# A minibinder for a DUF2528 family protein

A surface that mixes carboxylates, aromatic rings and exposed backbone makes conflicting demands on a binder. Its nonpolar parts favor burial, while its polar groups give up water only at a cost unless they receive new partners. The site considered here, on a DUF2528 family protein, posed this problem across two helical segments and their adjoining loops.

Target sequence: MTIKRYKIERDWGEGQVQLEIDHSILTPELAAEINEFWTGADERLDAADDNPVLAVIKIAGAEFMGWVLDANSSYSTESMQREFDQLEGWPSPHGIRLVGWDDRPDLDSSLMQVEEIEVPHG

Starting minibinder, 78 residues: SLAWLDRARDYAESSGRPELLAQVKSVRRILRGEPGYNPEAALRILEKRLRQLARETSDPEERRVYREVADRLLRILQ

Predicted starting complex, target first:
Amino acid sequence: MTIKRYKIERDWGEGQVQLEIDHSILTPELAAEINEFWTGADERLDAADDNPVLAVIKIAGAEFMGWVLDANSSYSTESMQREFDQLEGWPSPHGIRLVGWDDRPDLDSSLMQVEEIEVPHG
Amino acid sequence: SLAWLDRARDYAESSGRPELLAQVKSVRRILRGEPGYNPEAALRILEKRLRQLARETSDPEERRVYREVADRLLRILQ
């Protein structure tokens, strides 16, 4: 079975996204190329146990999570997929599909905490 | 020596081709040495994406521009 569904979430963090990956498209070879698009490829690969497909799934999850966390926008799976497909660094096709997400952080002002901090002197 | 890229940008702007314009801008940033890219690897990905976008468009003029930029990247990568 070449299409698998993944839940991507931050360690100890809020929120998650759900992706379907077509592994016949997002092969280890393609994933390695995508991971190399940006600096830091070796660090991302190390964090993914030398698995380039996992590294790329984490990158994609982080991208979608960024939109889920954006308090000023009303996104759908379709609109986020369109934005994702247009990001630089992602080939067409790439085999990554957003299915859904859970647990958007609550940004109600009553939940904010305020702390005075020292101003750095120049 | 980037006149070919400037022509592609001009075409994309005047013809209302935002996907092409985005690719042209990415190529320019990488060729100018902006930080954050692995330039040889990034240009390889962009070359492949440009060719795929050329296959997907139904507009023959847009297809030709995609292919021209991709061909230039291929020469740079050699």

All structures and outcomes reported here were computational estimates, not measurements.

In the starting model, binder helix 2 faced target E88, the following loop ran along target residues E36 to T39, and helix 3 lay across target E33, F37 and G89. At each step, mutations chosen by a script were applied to the template, meaning the best design up to that point.

Step 1. The G36H/I45W variant was predicted to lose affinity for the target. In the template, loop residue G36 made a backbone hydrogen bond with target T39, and I45 in helix 3 rested against target E33, F37 and G89. The variant could not be placed reliably, so its contacts were unknown. Histidine may have restricted the loop, or tryptophan may have been too bulky. Neither mutation was kept.

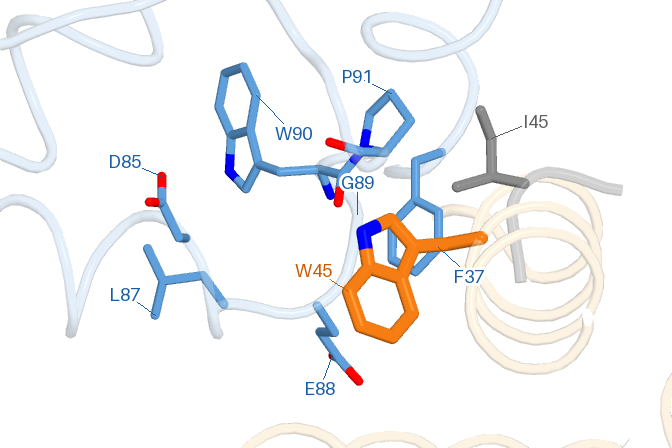
I45W overlaid on the template pose near target F37, G89 and W90, with the old side chain gray, the new one orange and target residues blue. The close-ups each come from a single predicted structure, whose polar contacts are dashed; the text goes by what most predictions agree on, which may be fewer bonds.

Step 2. The modeled grip of the S26H/Y37L variant on the target loosened. Binder S26 in helix 2 and Y37 in the loop had both hydrogen-bonded to target E88, and the tyrosine also lay against target F37. No dependable complex emerged, but removing both hydroxyls plausibly left the carboxylate less well satisfied. The template was retained.

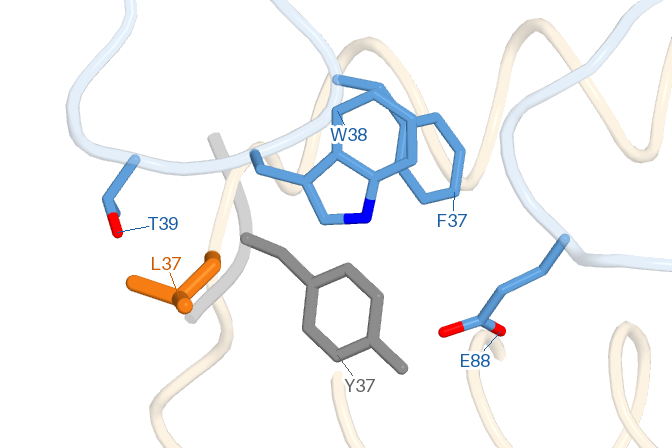
Y37L overlaid on the template pose, with target F37, W38, T39 and E88.

Step 3. The E19T/Q52K variant was expected to bind about as well as the template. E19 in binder helix 2 had only grazed target Q86, and threonine made no persistent contact. In helix 3, the packing of Q52 against target S92 gave way to a hydrogen bond from lysine to that residue's backbone. These peripheral exchanges brought no evident advantage and were not adopted.

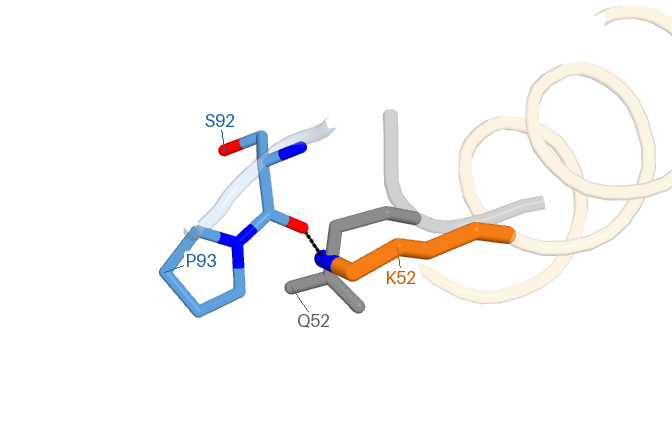
Q52K beside target S92 and P93.

Step 4. Modeling suggested that N38L/E56M weakened binding relative to the template. Binder N38 had hydrogen-bonded to the side chain of target E36 and the backbone of target E36 and W38, while its own backbone paired with that of target F37. E56 in helix 3 only brushed target S92. Leucine resembles asparagine in size but lacks its amide, which offered a likely explanation, although the variant had no reliable pose to confirm it. It was discarded.

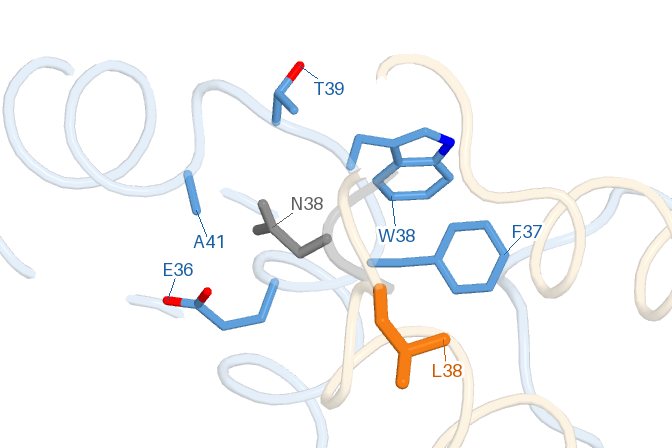
N38L overlaid on the template pose, with target E36, F37, W38 and T39.

Step 5. In simulations, the N38K/I45E variant was predicted to bind less favorably than the template, and it was dropped. Its position on the target was uncertain. Lysine might seem a good partner for target E36, but it cannot both donate and accept hydrogen bonds as the compact amide can. Glutamate at binder position 45 would also have put a negative charge near target E33 and against the ring of target F37.

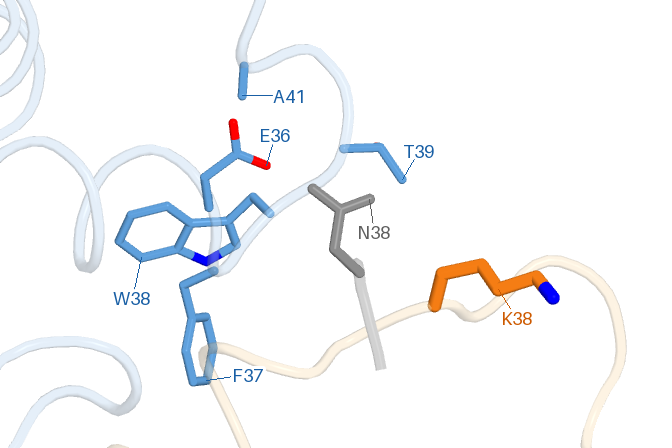
N38K overlaid on the template pose, with target E36, F37, W38 and T39.

Step 6. The Y37Q/E56Y variant lost predicted affinity, leaving the template unchanged. Glutamine could in principle donate a hydrogen bond to target E88, but it lacked the ring that binder Y37 laid against target F37. Since binder E56 had scarcely engaged the target, the loop mutation was the likelier cause, though no trustworthy pose was available to inspect.

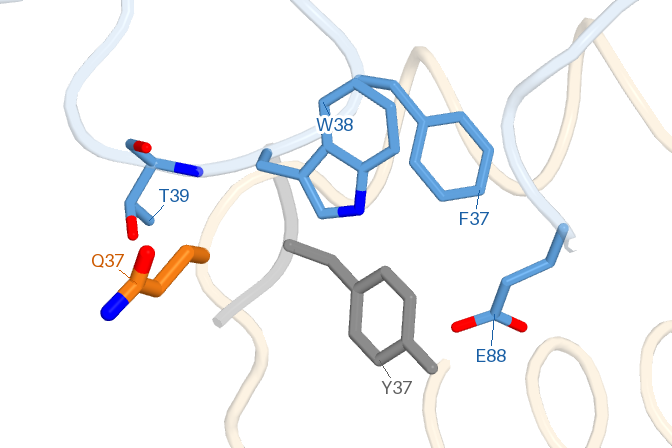
Y37Q overlaid on the template pose, with target F37, W38, T39 and E88.

Step 7. The computed grip of the L46F/K48E variant loosened, and it was set aside. In helix 3, L46 had touched target F37 and K48 had formed a salt bridge with target E33. Reversing that charge probably turned attraction into repulsion. The variant found no well-defined placement, and the effect of the phenylalanine could not be separated out.

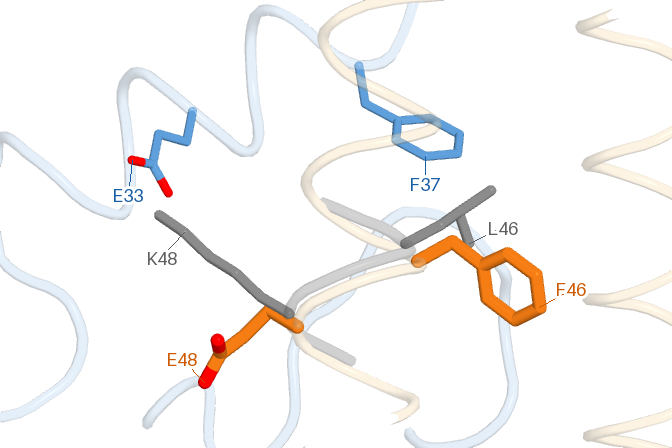
L46F/K48E overlaid on the template pose, with target E33 and F37.

Step 8. The N38K/I45T variant was expected to bind less avidly than the template, and it was not kept. Threonine avoided the negative charge introduced in step 5, but offered target F37 less nonpolar surface than isoleucine, and the amide of binder N38 was again missing. The pose was again unresolved. The two steps cast suspicion on N38K without isolating it.

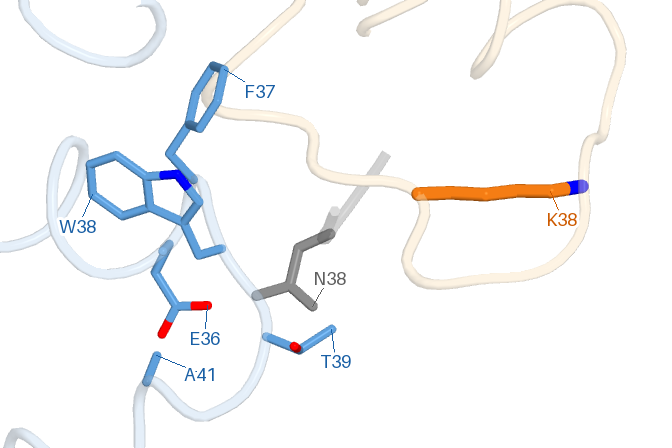
N38K superimposed on the template pose beside target E36 to T39.

Step 9. The modeled complex suggested that I45F/L46Y tightened binding greatly, and this variant became the template. Binder F45 gave up isoleucine's contact with target E33, kept target F37 and G89, and reached E88 and W90 as well. Binder Y46 still met target F37, but also packed against target E88 and hydrogen-bonded to it. Nearby, binder R49 exchanged its bond to the backbone of target D85 for bonds to the backbone of Q86 and L87, retaining that to W90. Target E88 lost its salt bridge with binder R29 and its packing against binder S26. Broader aromatic packing and the new hydrogen bonds apparently outweighed these losses, with the credit belonging to the pair.

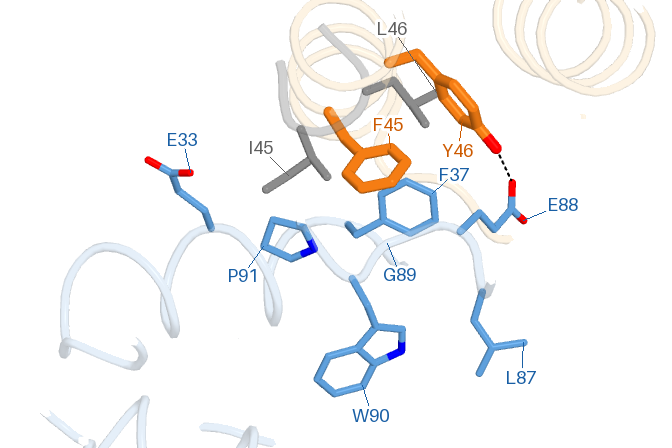
I45F/L46Y among target E33, F37, E88, G89 and W90.

Step 10. In simulations, the A42Y/R49W variant was predicted to bind far less favorably than the new template, and it was rejected. In helix 3, the small A42 had sat against target F37, where tyrosine may not have fitted. Tryptophan was also unlikely to reproduce the bonds from binder R49 to the backbone of target Q86, L87 and W90, a task suited to arginine's spread of donors. No credible pose distinguished these explanations.

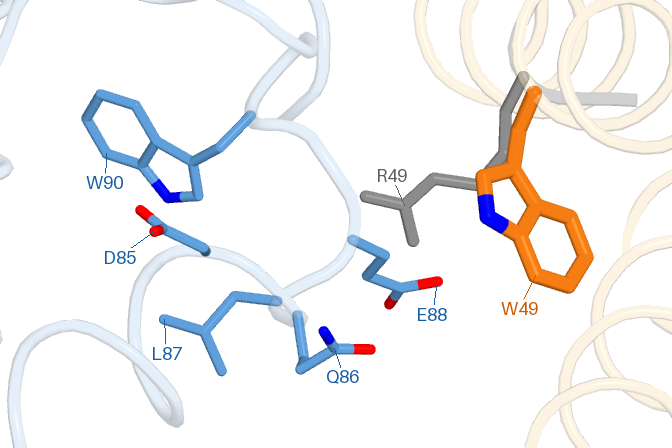
R49W overlaid on the template pose, with target D85, Q86, L87 and W90.

Step 11. The A42V/Y46N variant was predicted to lose much affinity and was not carried forward. Valine preserved the contact with target F37, but the short asparagine lost that ring and hardly reached target E88. Binder Y37 also let go of E88, and binder N38 lost its bond to the side chain of target E36. Binder S26 and R29 gained polar contacts with E88, which evidently did not compensate.

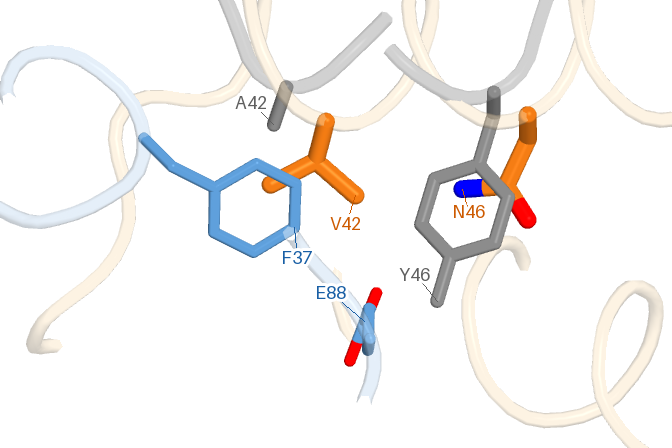
A42V/Y46N beside target F37 and E88.

Step 12. The modeled grip of the F45L/Y46L variant loosened sharply, so the template stood. Binder L45 touched target E33, F37 and G89, as the original isoleucine had, while L46 touched only target F37. Binder R49 lost the backbone of target Q86 and L87, and the salt bridge from binder R29 to target E88 returned. This near reversal of step 9 implied that hydrophobicity alone was insufficient at these positions.

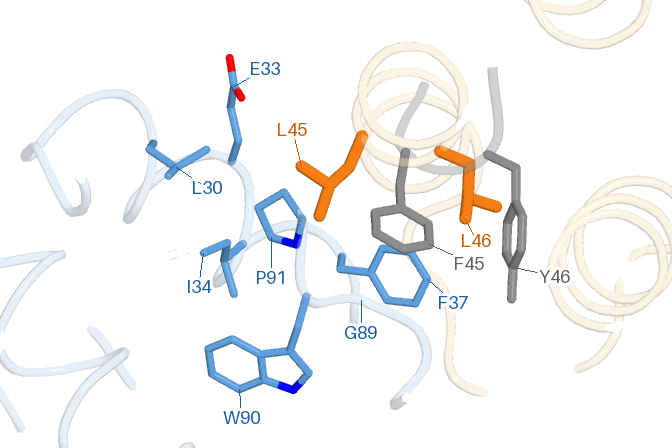
F45L/Y46L with target E33, F37, G89 and W90.

Step 13. The Y37F/F45Y variant was expected to bind less avidly than the template and was passed over. In effect, a hydroxyl moved from the loop to helix 3. The loop phenylalanine packed against target F37, W38 and E88 but could not hydrogen-bond to E88. Binder Y45 gained a bond to the backbone of target G89 but lost contact with E88, and binder R49 released target Q86 and L87. The added hydrogen bond seemed not to repay those forfeited.

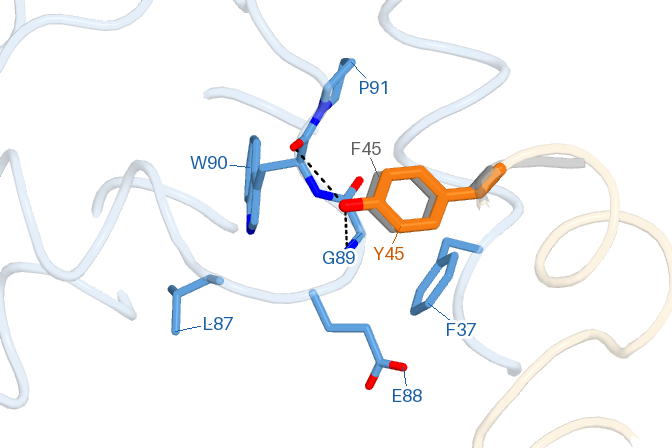
F45Y among target F37, E88, G89 and W90.

Step 14. Modeling suggested that N38M/A42K weakened binding severely, and neither mutation was kept. Methionine could not replace the side-chain hydrogen bonds of binder N38 around target E36, and lysine brought length and charge where alanine had fitted against target F37. Either could have been responsible, since the variant had no dependable placement.

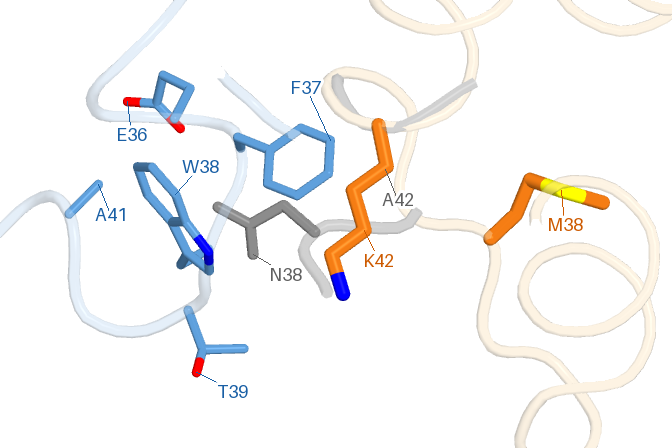
N38M/A42K overlaid on the template pose, with target E36, F37, W38 and T39.

Step 15. In simulations, the A3S/E19H variant was predicted to bind more favorably than the template, and so replaced it. Binder position 3, in helix 1, made no lasting target contact as either alanine or serine, and H19 merely grazed target Q86, as glutamate had. The contacts did not explain the gain. Removing a negative charge near an acidic site might have helped, but E19T had brought no evident benefit in step 3.

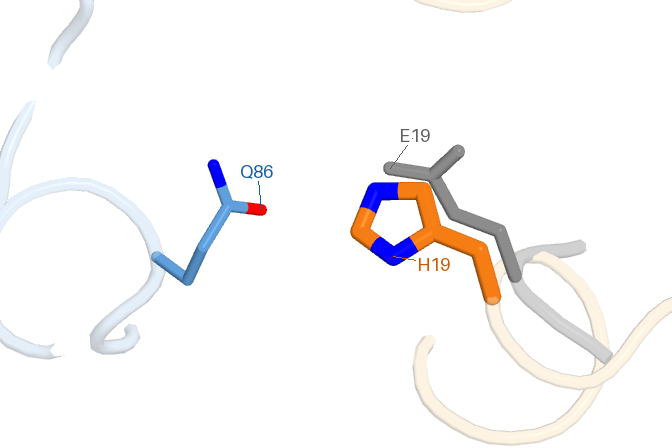
E19H beside target Q86.

Step 16. The H19I/L20F variant was predicted to keep roughly the affinity of the template, which stayed in place. In binder helix 2, I19 remained at the fringe of target Q86, and position 20 had no stable contact before or after. Binder S26 and Q52 gained hydrogen bonds to target E88 and S92, respectively. These may have offset the loss of Y46 packing against target F37 and of R49 bonds to target Q86 and L87.

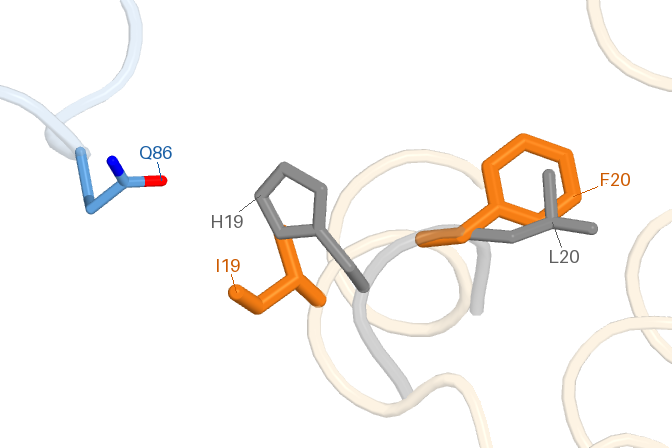
H19I/L20F with target Q86.

Step 17. The computed grip of the H19N/F45R variant loosened greatly, and it was discarded. Binder N19 made no sustained contact. R45 formed a salt bridge with target E33 and lay against target F37 and P91, but abandoned phenylalanine's contacts with target E88, G89 and W90. Binder Y46 also lost its hydrogen bond to E88. The new ion pair appeared to be a poor substitute for a ring seated against the target loop.

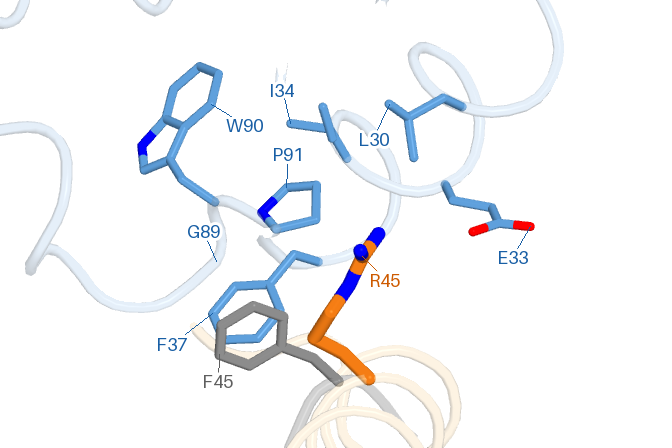
F45R with target E33, F37, G89, W90 and P91.

Step 18. The R29Q/Y37F variant was expected to bind far less avidly than the template and was not adopted. R29 in binder helix 2 had been only marginally in touch with target E88, and glutamine made no steady contact. The loop phenylalanine preserved packing against target F37 and E88 but lost the hydrogen bond. As in step 13, this pointed to the tyrosine hydroxyl, although removing a positive charge near E88 may have added to the cost.

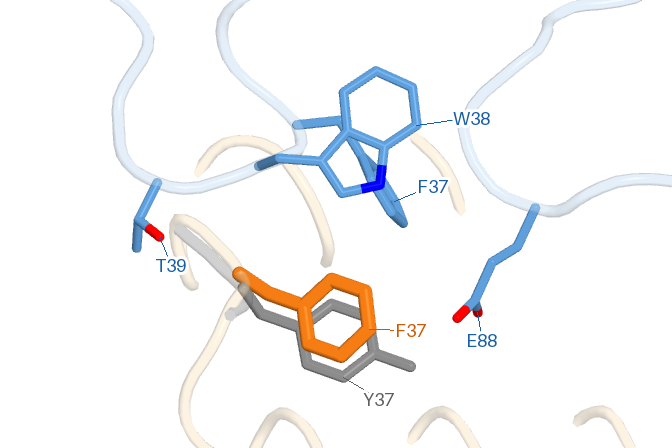
Binder Y37F with target F37, W38, T39 and E88.

The best design overall was the template established in step 15. It carried A3S/E19H/I45F/L46Y, had a confidently modeled interface, and was predicted to bind far better than the starting minibinder.

Final sequence: SLSWLDRARDYAESSGRPHLLAQVKSVRRILRGEPGYNPEAALRFYEKRLRQLARETSDPEERRVYREVADRLLRILQ

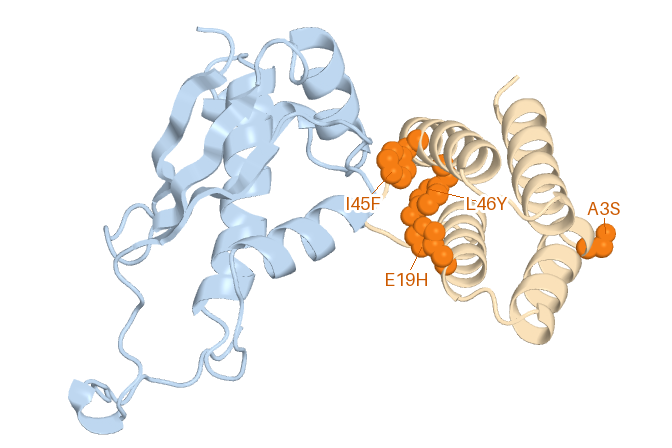
The final complex, with the target pale blue, the binder pale orange and the side chains of A3S/E19H/I45F/L46Y as orange spheres.

The predictions favored an aromatic center on binder helix 3, with phenylalanine at position 45 spanning target F37 and the loop from E88 to W90, and tyrosine at 46 combining packing with a hydrogen bond to target E88. A second tyrosine, at binder position 37, served the same carboxylate. Around this center, the favored binder kept glycine at 36 and asparagine at 38 along the target backbone, small alanines at 41 and 42, lysine at 48 opposite target E33, and arginine at 49 for the backbone of target Q86, L87 and W90. Serine at 3 and histidine at 19 were favored together, for no clear structural reason.

Because mutations always came in pairs, each individual preference remained an inference. On that footing, the predictions argued against removing the binder's hydroxyl at 37 or amide at 38, crowding position 42, replacing the rings at 45 and 46 with aliphatic, small polar or charged groups, and placing a carboxylate opposite target E33. Added salt bridges did not rescue variants that gave up the aromatic packing or its accompanying hydrogen bonds.